Scientist: The target is a DUF6445 family protein from Xanthomonadaceae: MQPLQSHGKFRLTLANDVGRARVHTDHSHWSGILYLSAPEHCQGGTEFFRHRRTNTDRLALNPAELAALGYADGAAMHRDIIERDSNDESAWEPTMTIPMRFNRLVLLRPWFWHTAGPAFGDCAENGRLVYLMFFEQAG

The starting binder is a nanobody: EVKLVESGGGLVQPGGSLRLSCAASGSIALLLAVGWYRQTPGKQRDLVADILYDGKLRYGDSVKGRFTISRDNTKNTVYLQMNSLKPEDTAVYYCYGKNVRGTDYWGQGTQVTVSS

Here is the predicted structure of the unmutated complex.
Amino acid sequence: MQPLQSHGKFRLTLANDVGRARVHTDHSHWSGILYLSAPEHCQGGTEFFRHRRTNTDRLALNPAELAALGYADGAAMHRDIIERDSNDESAWEPTMTIPMRFNRLVLLRPWFWHTAGPAFGDCAENGRLVYLMFFEQAG
Amino acid sequence: EVKLVESGGGLVQPGGSLRLSCAASGSIALLLAVGWYRQTPGKQRDLVADILYDGKLRYGDSVKGRFTISRDNTKNTVYLQMNSLKPEDTAVYYCYGKNVRGTDYWGQGTQVTVSS
């Protein structure tokens, strides 16, 4: 059996680096986010959404779900939902936020619509600092 | 859930062409990625080409301009057209798929040998 691989990297984002984070999914089996911003600077968190127009909270996970939504394949779904709406705040209803706290690990199923939440701060000491982990599964 | 079977490998002279096929037992329409890796003895598997679920194509640097990946969803098959083959392209070529749950599937591999 091939072992599961975990790839980790630190990511610092600051208020001026990007606008609102795009709603997305990840390609892993599990995604992990370890919050490392100092406690006094922690704000926001990992946000999850319902896509209003399609009434979905995640990717289709099988062909029956694709067909029920009227998509021929994953590319069609990605174009209609992510490419069209990922930066349109009005397209998304917030459903849950896991607040950022220093040394909190969030493990999520990456096929749910989610964002990292807003960046903040203006330097390494007060910015949004996380350690991202992506876990794969052998078939 | 997904079984991948490669075909089309073989022996070819430098400058020649081969077309690899990968037949899938499950629908490739939902795969987050489907494509080809290659491996020489003692080395890691390297990306040759894949098709991402958003439709983007990726190619390894050493094969850009020479290899073309495509898929036929109705035949549930992924193809790799390899042109202008070089001895450095000699490897076992593996079909690869990743499903929406992040599970990786590998074919058993097909040998491609480029030799004068």

Where do they meet?

Colleague: The structures are modelled, so read every effect on binding as a prediction, not a measurement. Numbering is sequential along each chain, without an antibody scheme. The binder's CDR1 lies against target Pro63, Leu66 and Asp73, and CDR2 meets target Ala75 and His78, both helical. CDR3 reaches target His27, Leu61, Trp111 and the tail from Glu136 to Gly139.

Scientist: Binder Val34 has no steady target contact, while Asp104 bonds backbone to backbone with target Gln137 and Gly139, near the like-charged Glu136. Assume V34I/D104E is introduced. Is binding predicted to drop?

Colleague: No, it's predicted to rise, making this the current lead. Binder Glu104 keeps those bonds and rests against target Glu136, and binder Thr103 gains a hydrogen bond to target Gln137. Ile34 makes no steady contact. Glutamate's longer reach may help, but neither mutation is isolated.

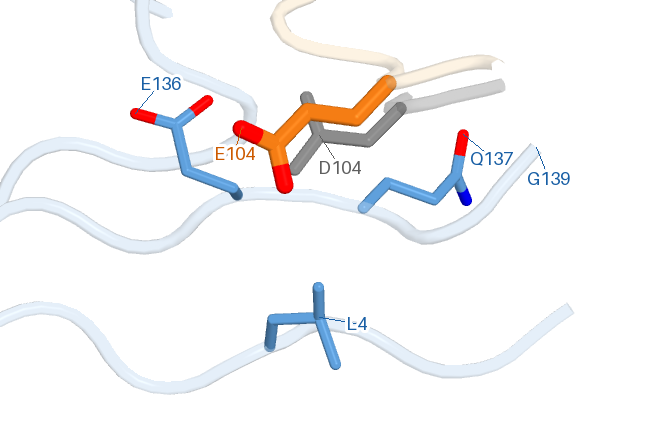
D104E beside target Glu136, Gln137 and Gly139, with the old side chain gray, the new one orange and target residues blue. These views use one predicted model apiece and draw its polar contacts as dashes; the description keeps to bonds found in a majority of the models.

Scientist: Binder Leu30 nestles against target Leu61, Asn62 and Leu66. Which direction does predicted affinity move with L30F?

Colleague: Downward. The ring trades target Leu61 for Pro63, and binder Ala29 loses its contacts with target Asp73 and Gly74. The extra bulk probably displaces the loop.

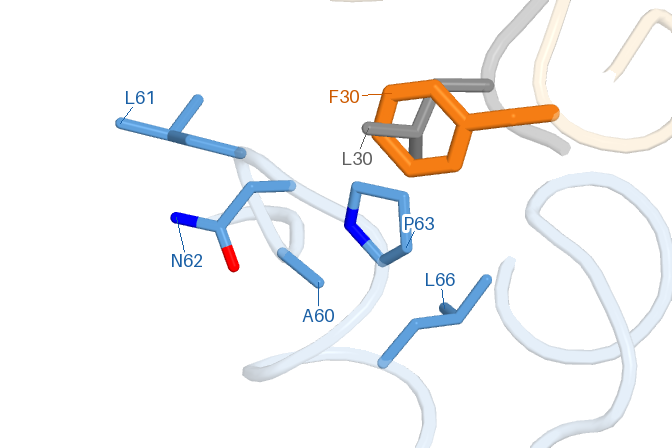
L30F among target Leu61, Asn62, Pro63 and Leu66.

Scientist: Binder Thr103 hydrogen-bonds to target Gln137. Does T103K strengthen or weaken the modelled complex?

Colleague: It weakens it greatly, leaving no reliable binding arrangement. Long, charged lysine may be unable to replace threonine's short-range hydroxyl bond.

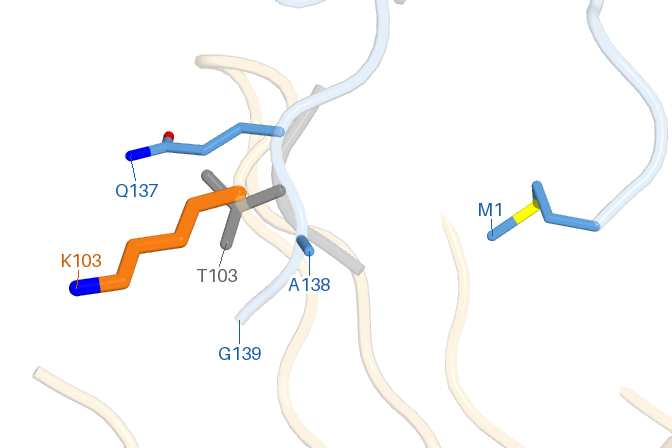
T103K near target Gln137, Ala138 and Gly139.

Scientist: Binder Gly102 pairs its backbone with target Gln137. If we swap in G102S, is the binder predicted to hold on any differently?

Colleague: Yes, it loses some hold. Serine adds hydrogen bonds to target His27 and Glu136, but binder Thr103 loses its bond and Glu104 its packing. Making room for a side chain seems to disturb the neighbours.

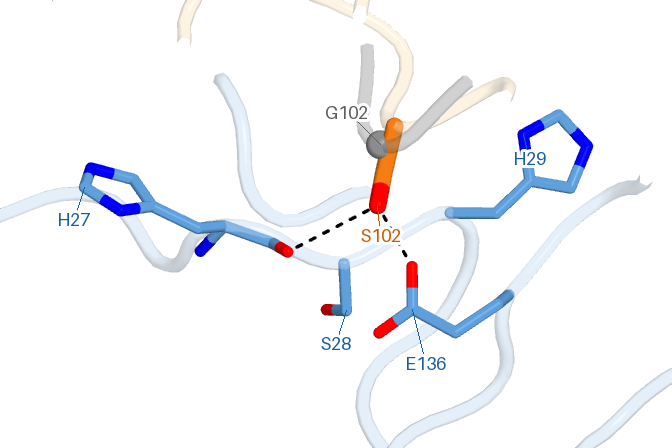
G102S beside target His27, Ser28, His29 and Glu136.

Scientist: Binder Ala29 touches target Asp73 and bonds to Gly74's backbone; binder Glu104 leans on target Glu136. Assume A29V/E104K is introduced. Is binding predicted to drop?

Colleague: No, it's predicted to stay about level, so the current lead stands. Valine adds packing against target Pro63 and Leu66, and lysine forms a salt bridge with target Glu136. The contacts don't explain the lack of gain.

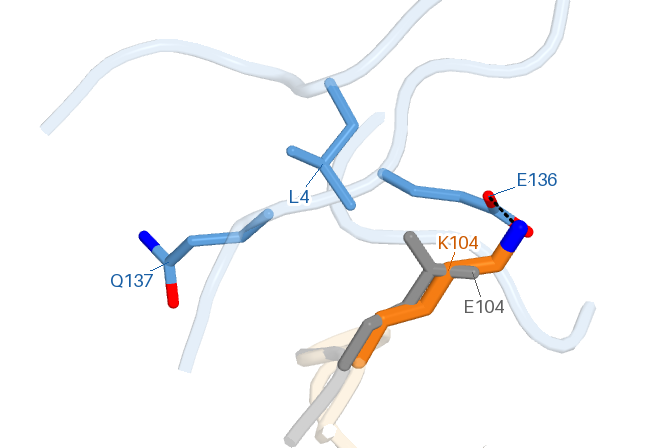
E104K near target Leu4, Glu136 and Gln137.

Scientist: Which direction does predicted affinity move with A29P, replacing that same alanine beside target Asp73 and Gly74?

Colleague: Sharply downward, with no dependable placement. Proline restricts the backbone, which may not suit the loop in this sequence context.

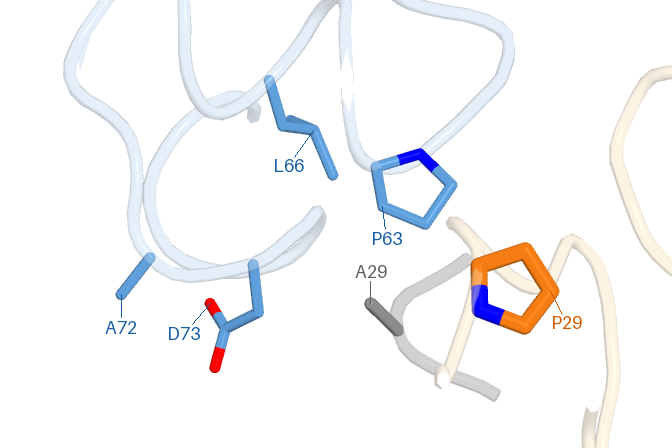
A29P near target Pro63, Leu66 and Asp73.

Scientist: Binder Leu32 rests on target His27. Does L32Q strengthen or weaken the modelled complex?

Colleague: It strengthens it, and joins the current lead. Glutamine keeps the packing and adds a hydrogen bond to target His27, although binder Arg101 loses one to target Leu61. A polar partner plausibly suits that histidine better.

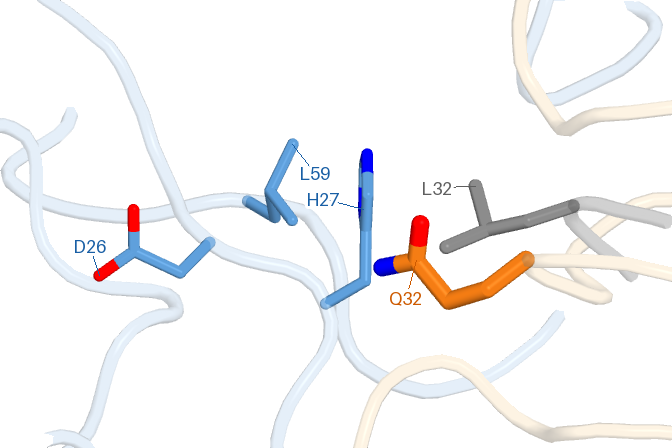
L32Q beside target Asp26, His27 and Leu59.

Scientist: Binder Arg101 contacts target His29, Leu61 and Trp111, and binder Tyr105 touches target Gly139. If we swap in R101P/Y105F, does the predicted hold change?

Colleague: Yes, it's far weaker, with no convincing fit. Proline removes both arginine's long side chain and a backbone hydrogen-bond donor, a plausible cost, though tyrosine's lost hydroxyl could also matter.

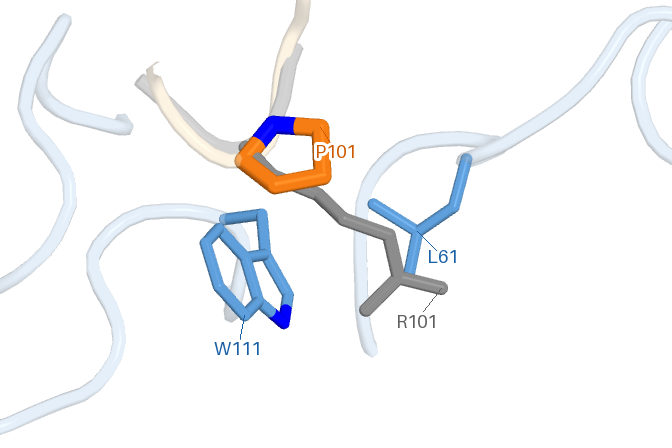
R101P near target Leu61 and Trp111.

Scientist: Binder Leu52 has no steady contact, while Tyr53 lies against target His27 and His78 and bonds to Ala75's backbone. Assume L52W/Y53H is introduced. Is binding predicted to drop?

Colleague: Yes, steeply. No trustworthy arrangement emerges, so contacts can't explain it or single out either mutation.

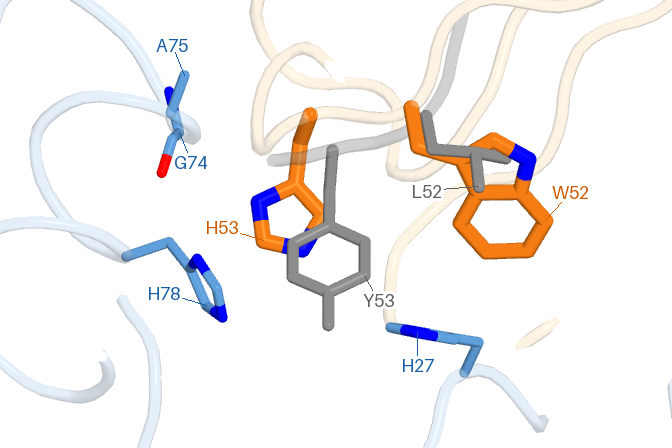
L52W/Y53H laid onto the earlier design's pose, near target His27, Ala75 and His78.

Scientist: Binder Lys56 also lacks a steady contact. Which direction does predicted affinity move with L52W/Y53H/K56R?

Colleague: Far below the current lead, again without a reliable placement. Exchanging one positive side chain for another doesn't rescue the pair.

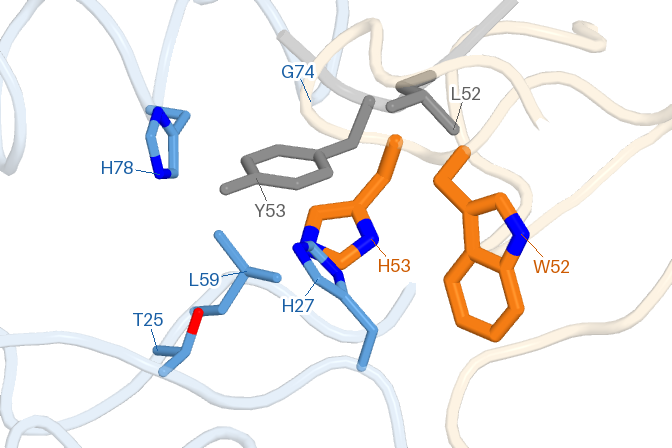
L52W/Y53H near target His27, Leu59 and His78.

Scientist: Binder Ser27 only grazes target Pro63. Does S27N strengthen or weaken the modelled complex?

Colleague: It weakens it. Asparagine settles against target Pro63, but binder Leu30 loses that contact, and binder Asp54 leaves target His78. Those losses may outweigh new contacts with target Ala75 and Leu61.

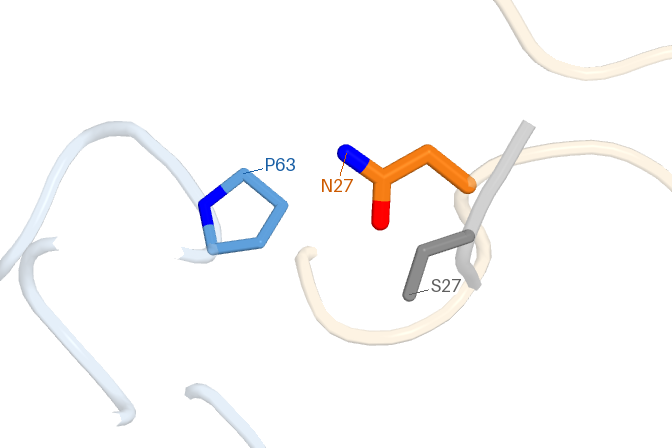
S27N beside target Pro63.

Scientist: Binder Ala29, Gln32 and Glu104 touch target Asp73, His27 and Glu136, respectively. If we swap in A29P/Q32M/E104D, does the predicted hold change?

Colleague: Yes, it loosens. Proline keeps alanine's contacts here, but methionine leaves target His27 for Gly74 and His78, and aspartate loses the packing against target Glu136 while staying near its charge. Either loss could contribute.

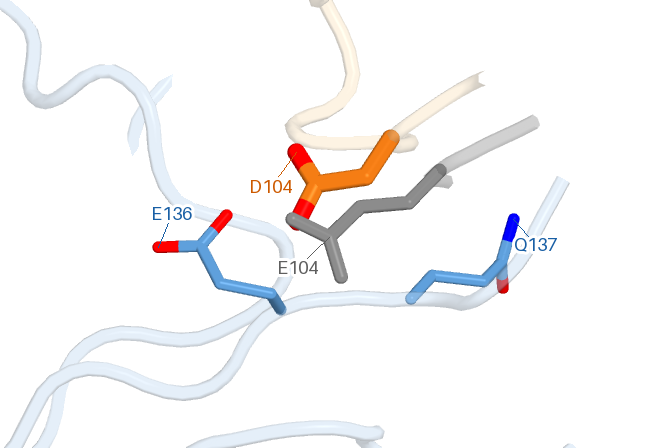
E104D beside target Glu136 and Gln137.

Scientist: Assume Y53K replaces the binder's ring against target His27 and His78. Is binding predicted to drop?

Colleague: Yes, heavily, with no credible docking. Flexible lysine is probably a poor substitute for a flat ring against those histidines.

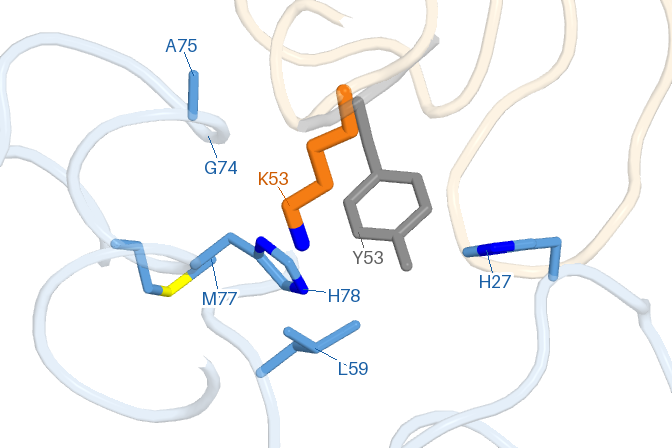
Y53K laid onto the earlier design's pose, near target His27, Ala75 and His78.

Scientist: Binder Val100 sits against target Leu59 and Leu61. Which direction does predicted affinity move with V100N?

Colleague: Far downward, and the binder's position becomes uncertain. Leucine side chains offer an amide no hydrogen bonds, so burying it there is probably costly.

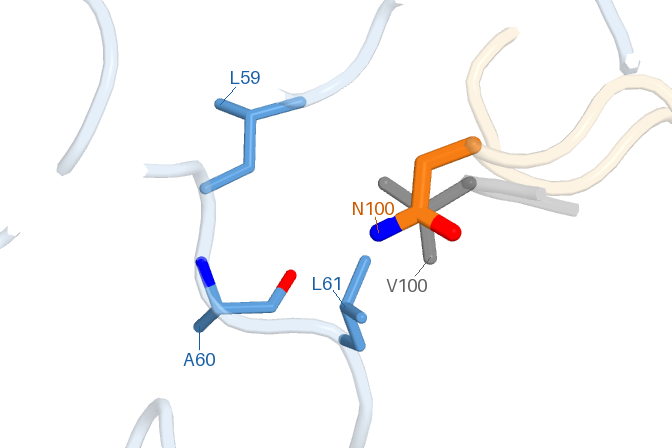
V100N laid onto the earlier design's pose, near target Leu59, Ala60 and Leu61.

Scientist: Binder Lys98 contacts target His27 and forms a salt bridge with Glu136; binder Thr103 bonds to target Gln137. Does K98V/T103L strengthen or weaken the modelled complex?

Colleague: It weakens it severely, leaving no dependable fit. Neither greasy side chain can supply those polar interactions, which likely matters, but their effects aren't separated.

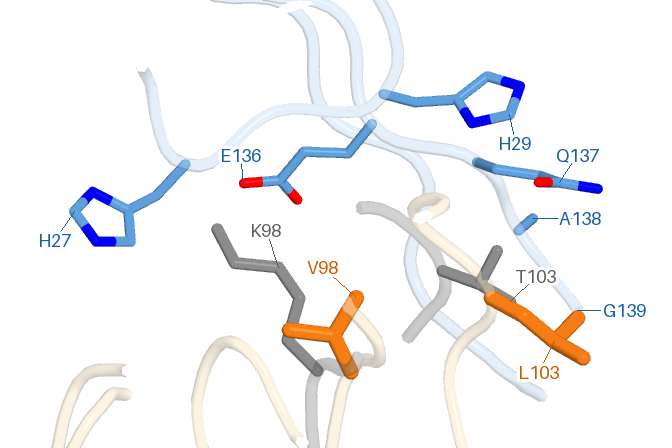
K98V/T103L near target His27, Glu136 and Gln137.

Scientist: Binder Ile28 and Leu52 lack steady contacts, while Tyr53 meets target His27, Ala75 and His78. If we swap in I28T/L52W/Y53H, does the predicted hold change?

Colleague: Yes, it holds on better and becomes the current lead. Tryptophan reaches target His27, and the new histidine lies against target His27, Ala75 and His78, without tyrosine's backbone bond. Binder Arg101 regains its bond to target Leu61, though some packing elsewhere goes. Since L52W/Y53H alone fares badly, I28T makes the difference in this combination. Threonine has no steady target contact, so it may act through loop shape.

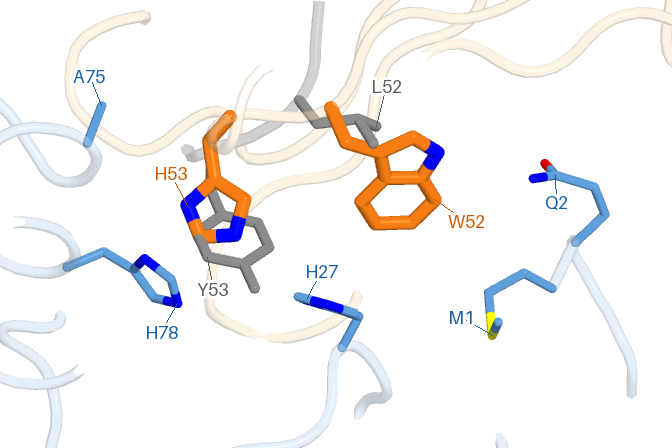
L52W/Y53H beside target His27, Ala75 and His78.

Scientist: Binder Lys98 pairs with target Glu136, and binder Arg101 lies along target Leu61 and Trp111. Assume K98A/R101L is introduced. Is binding predicted to drop?

Colleague: Yes, greatly, with no reliable arrangement. Losing the salt bridge, arginine's reach and hydrogen bonding, or both could be responsible.

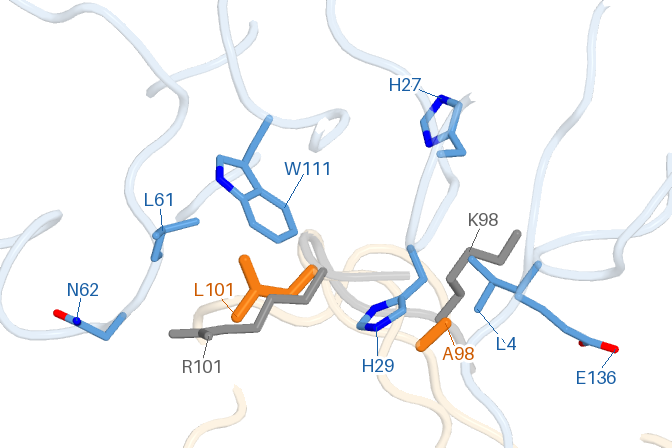
K98A/R101L near target His27, Leu61, Trp111 and Glu136.

Scientist: Binder Ala29 meets target Asp73 and Gly74, and binder Arg101 bonds to target His29 and Leu61. Which direction does predicted affinity move with A29P/R101S?

Colleague: Steeply downward, with the placement unresolved. Serine probably can't span arginine's contacts, but A29P alone also does badly in an earlier trial, so the cause is unclear.

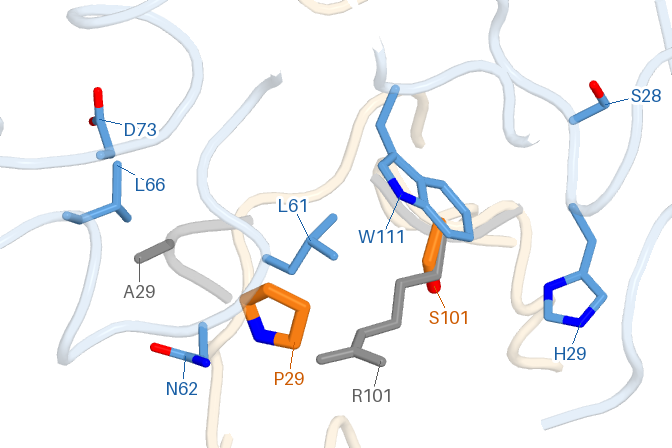
A29P/R101S laid onto the earlier design's pose, near target His29, Leu61, Asp73 and Trp111.

Scientist: Which design comes out best overall?

Colleague: The one carrying I28T/L32Q/V34I/L52W/Y53H/D104E: EVKLVESGGGLVQPGGSLRLSCAASGSTALLQAIGWYRQTPGKQRDLVADIWHDGKLRYGDSVKGRFTISRDNTKNTVYLQMNSLKPEDTAVYYCYGKNVRGTEYWGQGTQVTVSS

It is predicted to bind far better than the start, with moderate confidence in its interface.

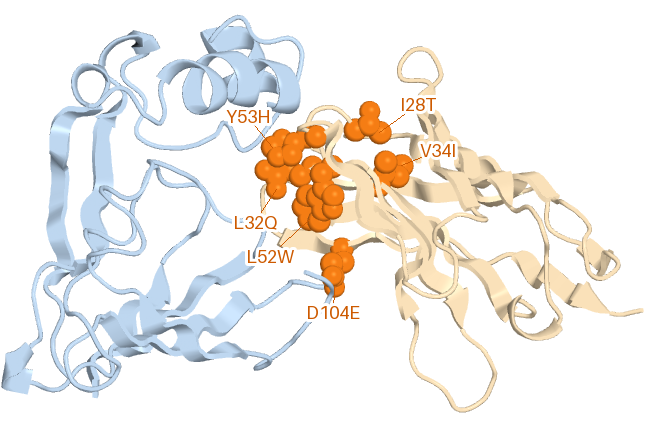
The whole final complex, with the target pale blue, the binder pale orange and side chains that differ from the start as orange spheres.

Scientist: What does this target want from a binder?

Colleague: In the binder's CDR3, the predictions favor positive Lys98 against target Glu136, hydrophobic Val100 against target Leu59 and Leu61, and long Arg101 reaching target Trp111. Tiny Gly102, hydroxyl-bearing Thr103 and the backbone of Glu104 fasten the binder to the target's tail.

In the other binder loops, they favor small Ala29, aliphatic Leu30 and polar Gln32, plus a ring at 53 against target His27 and His78. Binder Trp52 with His53 is favored only alongside Thr28.

They argue against extra bulk at binder positions 27, 30 and 102, lysine at 53 or 103, an amide at 100, proline at 29, and combinations that remove Lys98 or Arg101. An added contact can be a poor trade when it unseats its neighbours.